# An antibody interface on a UPF0033 domain protein

The target is a UPF0033 domain-containing protein from Gammaproteobacteria.

Target sequence: MTDDLQISCHLDTRGTRCPIPLLRAKQALKTMQPGELLEVLSTDPSAKGDFDAMLRHLPHEMVLHSQMAETPVVDRIVIRKGAE

The site is largely helical. One stretch offers hydrophobic Pro19, Leu22 and Leu23, followed by positively charged Lys26 and Lys30. Another presents Ala53, Met54, Arg56 and His57, then runs into a loop at Leu58.

The binder is an antibody Fv. Its heavy and light chain residues carry the prefixes H: and L: and are numbered sequentially along each chain, while target residues have no prefix.

Starting design: VH: QVQLQESGPGLVKPSQTLSLTCSFSGFSITDLLDLYGWIRQPSGKGLEWLAHINDEDSQYYNPSLKSRLTISKDTSKNQVSLKITSVTAADTAVYFCARFSLIKQALQSWGQGTLVTVSS VL: DIQMTQSTSSLSASVGDRVTITCRASQSISKYLNWYQQKPGKAVKLLIYWASKLESGVPSRFSGSGSGTDYTLTISSLQQEDFATYFCQQSYSLYWTFGQGTKLEIK

Structure prediction before any mutation:
């Protein structure tokens, strides 16, 4: 998959743990327009699972998840803001 | 201290609209990591989810009841409401409101329930 | 929709017993499975979330396990206050569903 996504909002949550990455992502999404992309960086080992679970009940969609080979490992999560 | 309190009519006649309100104290229903919903339980029977609403005002309904249900929020009053149209005796139940945690993926807090009886 | 089945509707036990309550989903629910306790006249109480995580303030004699379609709630040493009805619930989908409940009664 190419990584040529047009990121509208970059959110760095590295060094924080649940629930902080989720809360900051929700705050950012409220300021965005439908269809725009939010990029979240996280070092919380539970981040991918927490975002998957949360998004099952919201109109937003995780469109990409990747890991960057750093110490600690960094998860890059890209979320598309839903219309409704 | 977080509290949820259901309010309803107690008795409703068949074919009327049942209106329920859940009042919240100890937190705001504008919290971004919570959803709010309604569950009911007929006497001696199991729990049936009716509807929930999220912070983006998206509403989701039990498909078997969808045409009769309306859930809404009033953030200025810190309240969530449910309407059920065209009630019958089958709608007689204890009605619960509940707060769903997006972190826990579970119904973390429930009200005490309010009994609604549908009778002539 | 996802059907949740608790095959035992009523269970008799004595204080001190080890009790296991089962719940089966009609499809895999990836551990999005919760357990609730209901007593007459009391608000319903969350016991276990994410199949196995203990809610704050719930005694450690309660535990949950399972994956895929099959889940269990275990009470390791039954206490007087544990006589209640227990429900499982899936939150895998937007359309939440509950098991029928298992009533735990004094033998």
């Amino acid at each position: 998959m190419t990584d040529d996504l047009q990121i509208s909002c970059h959110l760095d949550t590295r060094g924080t743990r649940c629930p902080i990455p989720l809360l900051r992502a929700k705050q950012a999404l409220k300021t965005m327009q439908p269809g725009e992309l939010l990029e979240v960086l996280s070092t919380d080992p539970s981040a991918k699972g927490d975002f998957d679970a949360m998004l099952r009940h919201l109109p937003h969609e995780m469109v990409l998840h990747s890991q960057m080979a750093e110490t600690p490992v960094v998860d890059r999560i890209v979320i598309r803001k839903g219309a409704e | 201290q977080v509290q949820l309190q259901e309010s309803g009519p107690g008795l409703v006649k068949p074919s009327q609209t049942l209106s329920l309100t859940c009042s919240f104290s100890g937190f705001s229903i504008t919290d971004l990591l919570d959803l709010y919903g309604w569950i009911r339980q007929p006497s001696g029977k199991g729990l049936e989810w009716l509807a929930h609403i999220n912070d983006e005002d998206s509403q989701y309904y039990n498909p078997s009841l969808k045409s009769r249900l309306t859930i809404s929020k009033d953030t200025s009053k810190n309240q969530v409401s449910l309407k059920i149209t065209s009630v019958t005796a089958a709608d007689t139940a204890v009605y619960f409101c509940a707060r769903f945690s997006l972190i826990k993926q579970a119904l973390q807090s429930w009200g005490q329930g309010t009994l609604v009886t549908v009778s002539s | 929709d996802i059907q949740m089945t608790q095959s035992t509707s009523s269970l008799s036990a004595s204080v001190g017993d080890r009790v296991t309550i089962t719940c089966r989903a009609s499809q895999s629910i990836s551990k999005y499975l919760n357990w609730y306790q209901q007593k007459p006249g009391k608000a319903v109480k969350l016991l276990i979330y994410w199949a196995s995580k203990l809610e704050s303030g719930v005694p450690s004699r309660f535990s949950g396990s399972g994956s895929g379609t099959d889940y269990t709630l275990t009470i390791s040493s039954l206490q007087q206050e544990d006589f209640a009805t227990y429900f499982c619930q899936q939150s895998y989908s937007l359309y939440w569903t509950f098991g029928q409940g298992t009533k735990l009664e004094i033998k």

Initially, H:Leu32 and H:Leu33 cover the first stretch, H:Asp55 pairs with Lys26, and CDR-H3 and the light chain surround Arg56 and His57. Each candidate is built from and compared with the reference, the best design so far. All structures and outcomes here are computed predictions, untested by experiment.

## The loops around Arg56 and His57

The H:Q105T change greatly boosts predicted affinity for the target. In CDR-H3, H:Gln105 hydrogen-bonds to His57 and the Ala53 backbone, whereas the shorter threonine simply rests against both residues. Elsewhere, H:Glu56 gains a salt bridge to Lys81 and L:Tyr32 a hydrogen bond to Arg56, although some packing is lost. A compact side chain probably lets the surfaces settle together better. This candidate becomes the reference.

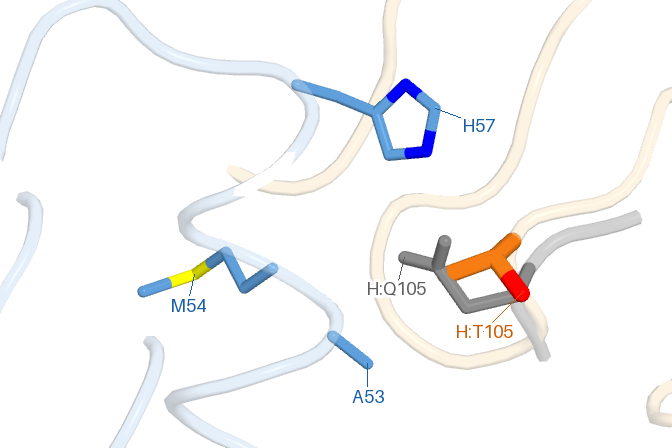
H:Q105T beside Ala53, Met54 and His57, with the old side chain gray, the new one orange and target residues blue. These views use one predicted model apiece and draw its polar contacts as dashes; a bond that most other predictions lack is treated as absent in the text.

H:D31N/L:W96L, when placed in the reference, favorably shifts predicted binding. Position H:31 in CDR-H1 makes no lasting contact in either form. In CDR-L3, L:Trp96 packs against His57 and hydrogen-bonds to it, while leucine only grazes it. The contacts do not explain the gain, and neither change can be credited alone. Both are carried forward.

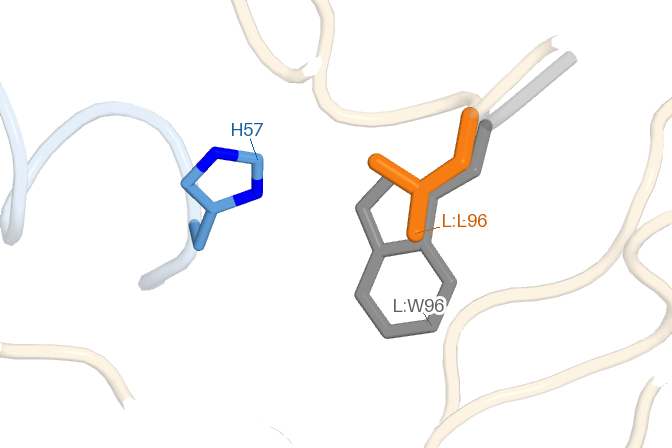
L:W96L beside His57.

With L:Y92E, the binder is expected to bind about as avidly as before. L:Tyr92 in CDR-L3 lies against Arg56 and hydrogen-bonds to it through its own backbone. Glutamate forms a salt bridge with that arginine instead, apparently an even trade. The reference keeps tyrosine.

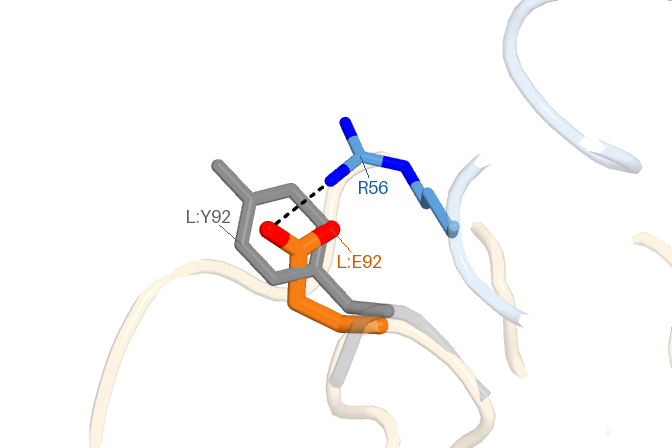
L:Y92E beside Arg56.

## CDR-H2, CDR-H1 and the lysine-bearing helix

If H:N54M/H:D55E is engineered into CDR-H2, the target is predicted to find the binder a looser partner. Methionine packs against Leu58 and Pro59, which asparagine only brushes. However, H:Asp55 bridges both Lys26 and Lys30, and the longer glutamate keeps only Lys30, while H:Glu56 leaves Lys81 for Lys26. The rearranged charge pairs may cost more than the packing returns. Neither change is kept.

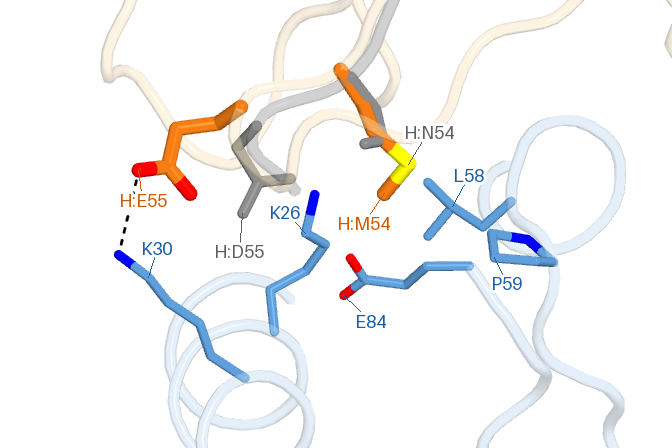
H:N54M/H:D55E among Lys26, Lys30, Leu58 and Pro59.

With H:L33E, the modelled hold on the target loosens sharply. H:Leu33 in CDR-H1 nestles against Leu22, Leu23 and Lys26. The candidate cannot be placed reliably on the target, so its contacts are unknown, but pressing a carboxylate against leucines is likely to be costly even with a lysine nearby. Leucine stays.

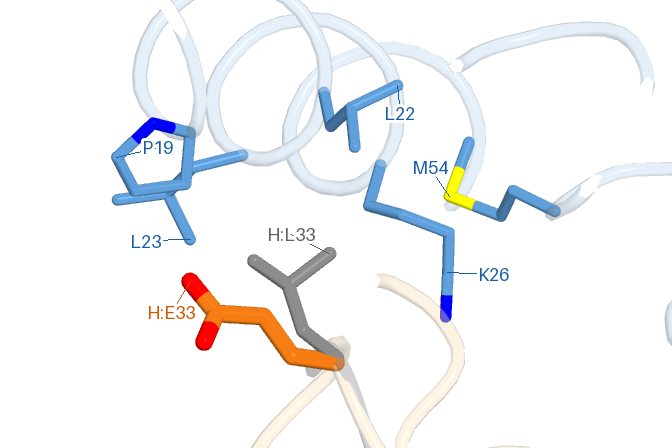
H:L33E, overlaid on the reference pose, near Leu22, Leu23 and Lys26.

## The surroundings of His57

The H:L35R/L:S91W pair severely compromises predicted affinity. Arginine in CDR-H1 replaces a glancing leucine contact with a hydrogen bond to the His57 backbone. Tryptophan in CDR-L3 keeps serine's backbone hydrogen bond to His57 and adds packing. Yet H:Phe100 and H:Thr105 lose their packing against His57, and the Lys81 salt bridge disappears. The larger side chains may crowd out better partners, and both are dropped.

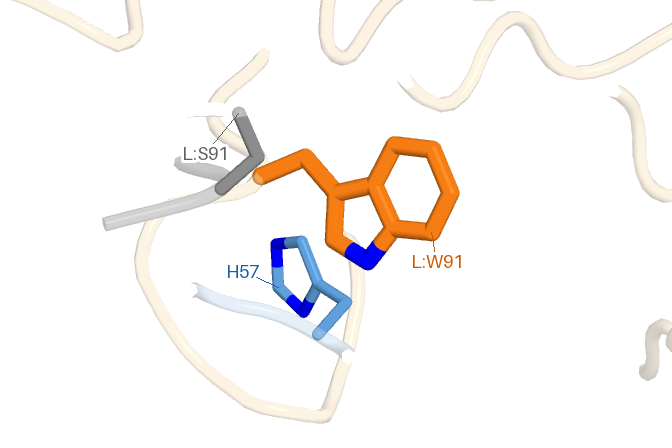
L:S91W beside His57.

Placed in the reference, H:D55A/L:L94T shifts computed binding very unfavorably. Alanine cannot make aspartate's salt bridges to Lys26 and Lys30, and threonine offers less hydrophobic surface than L:Leu94, which rests on His57 from CDR-L3. No dependable arrangement of the complex emerges, so either loss could be responsible. The reference stands.

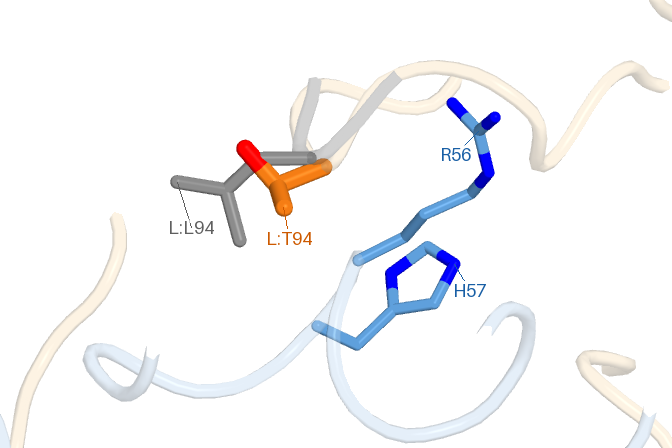
L:L94T, overlaid on the reference pose, near Arg56 and His57.

With H:T105I, the binder is expected to bind far less avidly. Threonine fits against Ala53 and His57, but isoleucine finds no stable contact. The binder moves on the target, and L:Tyr32 loses its packing and L:Tyr92 its backbone hydrogen bond with Arg56. Both side chains branch at the beta carbon, so the extra bulk or the missing hydroxyl is the likely cause. Threonine stays.

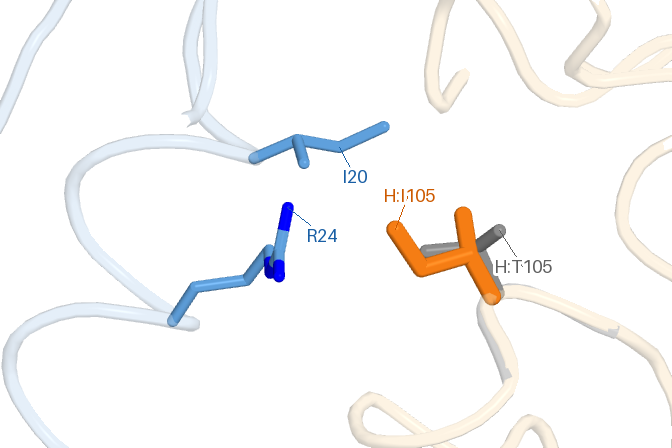
H:T105I near Ile20 and Arg24, with the reference binder overlaid on the candidate's pose.

Engineering in H:Y60F/L:S93I makes the binder a much looser partner in the prediction. H:Tyr60 in CDR-H2 only skims His57, Leu58 and Pro59, and L:Ser93 in CDR-L3 just reaches His57. Each change removes a hydroxyl, but such faint contacts do not explain the loss, and the candidate has no trustworthy placement to inspect. It is set aside.

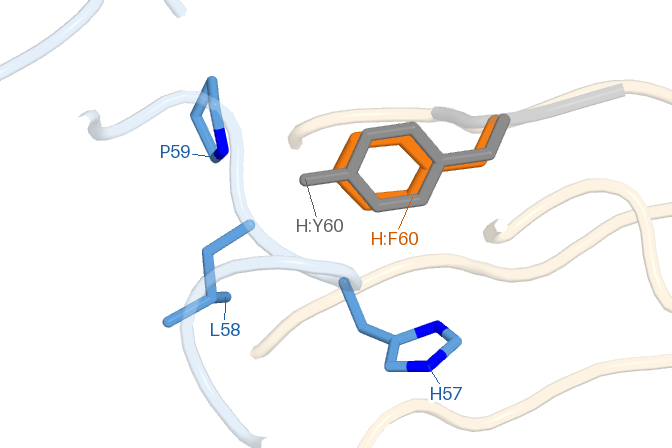
H:Y60F, overlaid on the reference pose, near His57, Leu58 and Pro59.

With H:T105H/L:Y32E, the predicted hold loosens greatly. Where threonine only packs, histidine hydrogen-bonds to His57 and the backbones of Ala53 and Met54. In CDR-L1, glutamate trades tyrosine's packing against Ala53 and Arg56 for a salt bridge to Arg56. Meanwhile H:Glu56 loses Lys81 and L:Leu94 loses His57. Buried polar groups must shed water, a cost the new bonds may not repay. The reference is unchanged.

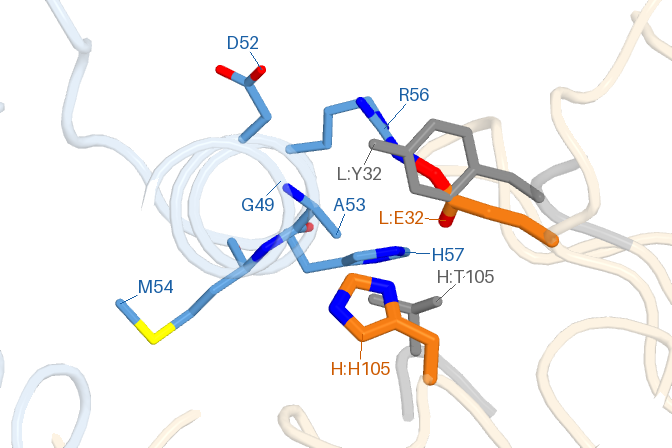
H:T105H/L:Y32E among Ala53, Met54, Arg56 and His57.

The L:L94K change boosts predicted affinity. Leucine packs against His57, whereas lysine makes only light contact with Arg56, His57 and Leu58. No new bond accounts for the gain, though a flexible, charged side chain may suit a position that is partly exposed to water. This candidate becomes the reference.

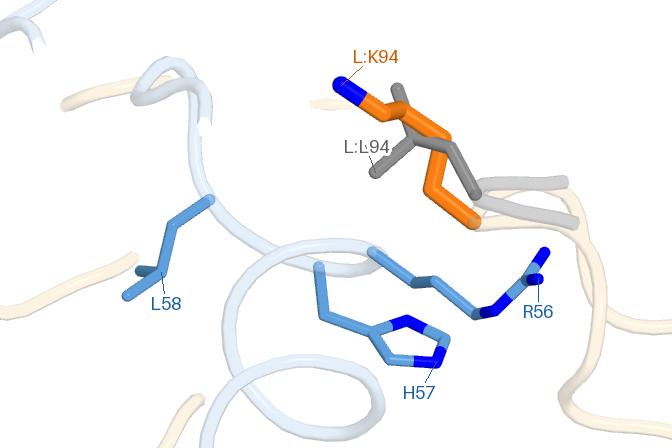
L:L94K beside Arg56, His57 and Leu58.

H:Y60N, placed in this reference, leaves predicted binding about where it was. H:Tyr60 now hydrogen-bonds to the His57 backbone, while the shorter asparagine scarcely reaches that residue. The bond therefore seems to contribute little here. The reference retains tyrosine.

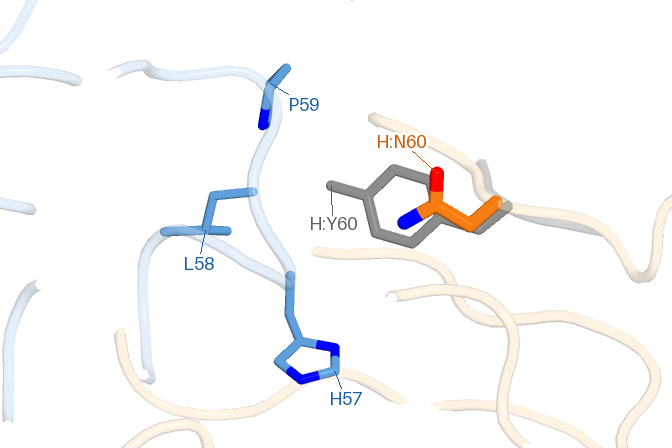
H:Y60N beside His57, Leu58 and Pro59.

## The leucine patch and neighboring lysines

With H:L33G/H:S58T, the binder is expected to bind far less avidly. Glycine has no side chain to take over leucine's packing against Leu22 and Leu23. In CDR-H2, serine's hydrogen bond to Glu84 gives way to threonine resting on Pro59. H:Leu32 loses its packing and H:Asp55 its salt bridge with Lys26, which pairs with H:Asp34 instead. Uncovering the leucine patch is a plausible cause, although the changes are not separated. Neither is kept.

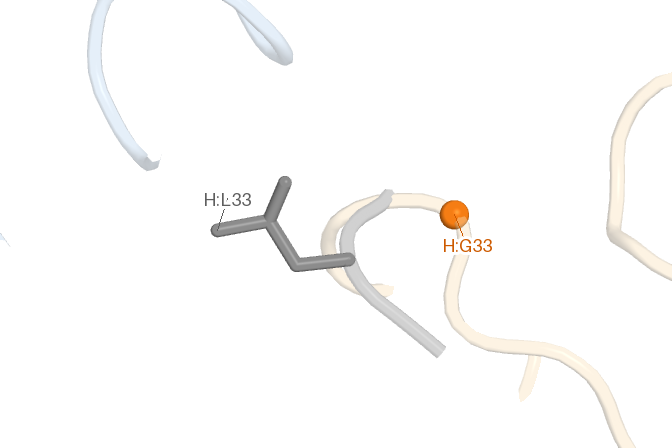
H:L33G, with the reference binder overlaid on the candidate's pose and no target residue near enough to draw.

If H:D55W is introduced, the target is predicted to find the binder a looser partner. Tryptophan lies against Lys26 and Leu58 but gives up aspartate's salt bridges to Lys26 and Lys30, and H:Glu56 no longer packs against Lys30. This single change suggests that negative charge is worth more here than a broad aromatic surface. Aspartate stays.

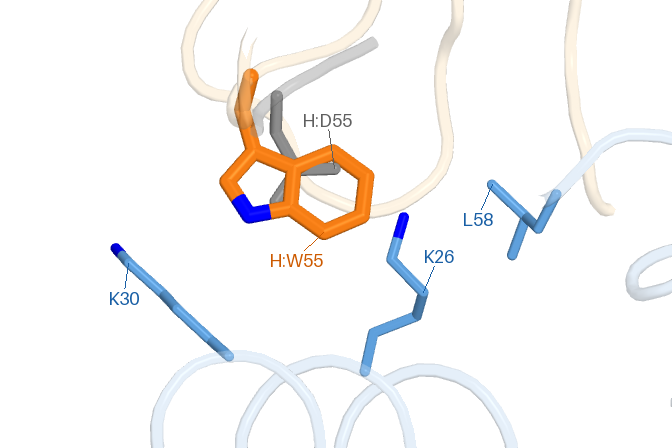
H:D55W beside Lys26, Lys30 and Leu58.

With H:L33W/L:W50Q, the computed hold loosens. Unlike leucine, H:Trp33 misses Leu22, lying along Leu23, Lys26 and Gln27. In CDR-L2, glutamine loses the contact that L:Trp50 makes with Ala53. CDR-H3 also repacks, with H:Ile103 moving from Pro19 to Leu22. A poorer fit on the leucines or lost cover over Ala53 could be responsible, and the reference stands.

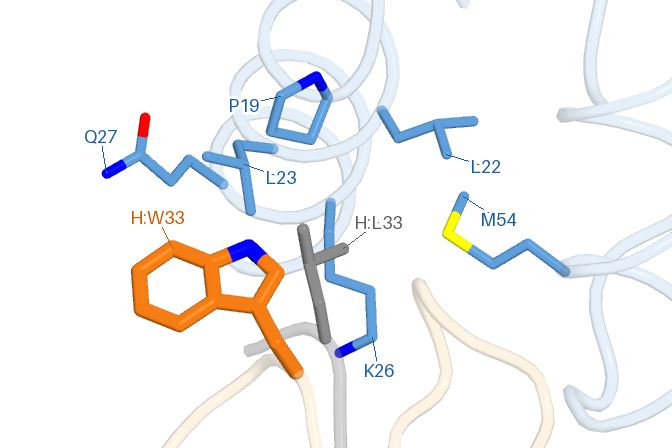
H:L33W among Leu22, Leu23, Lys26 and Gln27.

## The edges of the site

The H:E56D change largely spares predicted affinity. H:Glu56 in CDR-H2 leans on Lys30 and forms a salt bridge with Lys81, while the shorter aspartate merely brushes His60. H:Asn54 gains a hydrogen bond to Lys26 and H:Tyr60 packs against Leu58, which may compensate. The reference keeps glutamate.

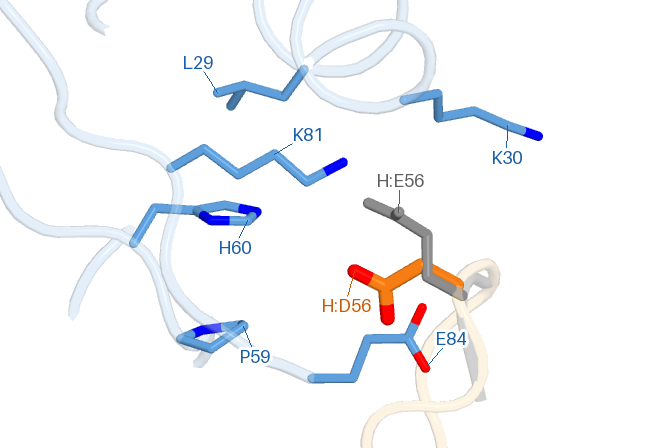
H:E56D near Lys30, His60 and Lys81.

L:K94R, placed in the reference, leaves modelled binding about level. Arginine replaces lysine's light contacts with hydrogen bonds to the backbones of Arg56 and Leu58. Either long, basic side chain seems acceptable, with no clear return on the added bonds. Lysine stays.

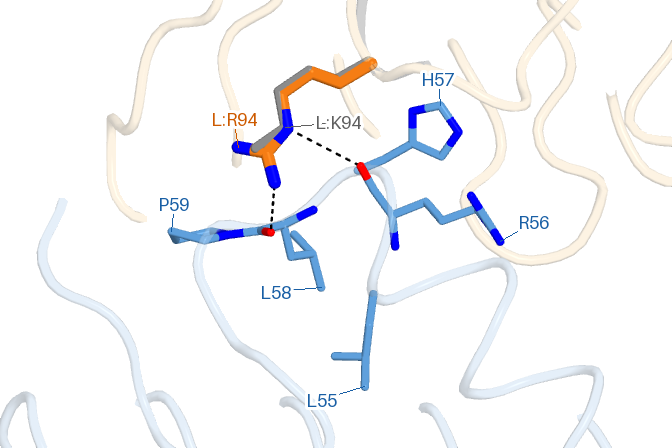
L:K94R beside Arg56, His57 and Leu58.

## The interface as a whole

The best design of the series carries H:D31N/H:Q105T/L:L94K/L:W96L and is predicted to bind far better than the start, with a confidently modelled interface.

Final design: VH: QVQLQESGPGLVKPSQTLSLTCSFSGFSITNLLDLYGWIRQPSGKGLEWLAHINDEDSQYYNPSLKSRLTISKDTSKNQVSLKITSVTAADTAVYFCARFSLIKTALQSWGQGTLVTVSS VL: DIQMTQSTSSLSASVGDRVTITCRASQSISKYLNWYQQKPGKAVKLLIYWASKLESGVPSRFSGSGSGTDYTLTISSLQQEDFATYFCQQSYSKYLTFGQGTKLEIK

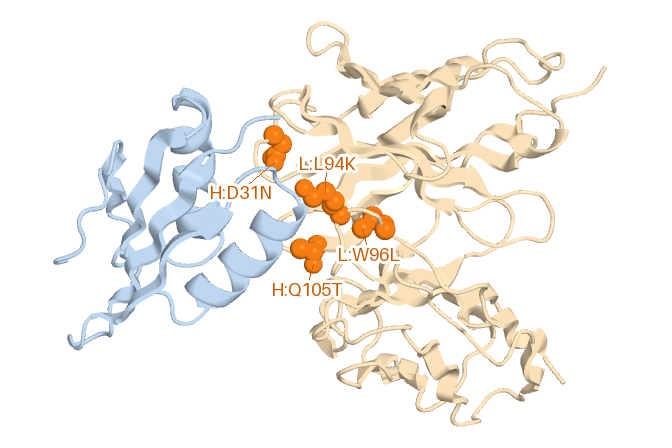
The final complex, with the target pale blue, the binder pale orange and side chains that differ from the start as orange spheres.

On the lysine-bearing helix, the predictions favor a medium-sized hydrophobic side chain at H:33, covering Leu22 and Leu23 alongside H:Leu32, and a short acidic one at H:55, pairing with Lys26 and Lys30. Glutamate at H:33 and tryptophan at H:55 are each disfavored alone, while the other replacements at these positions lose as parts of pairs.

Around Ala53, Arg56 and His57, they favor small, polar threonine at H:105, with aromatic packing from H:Phe100, L:Tyr32, L:Trp50 and L:Tyr92, though glutamate can stand in for the last. Lysine or arginine suits L:94, and H:Asn31 and L:Leu96 are supported only together. Positions H:56 and H:60 tolerate aspartate and asparagine, respectively.

The predictions argue against uncovering the leucine patch, removing the charge at H:55 or adding bulk around His57, where extra hydrogen bonds appear to be no substitute for a close fit.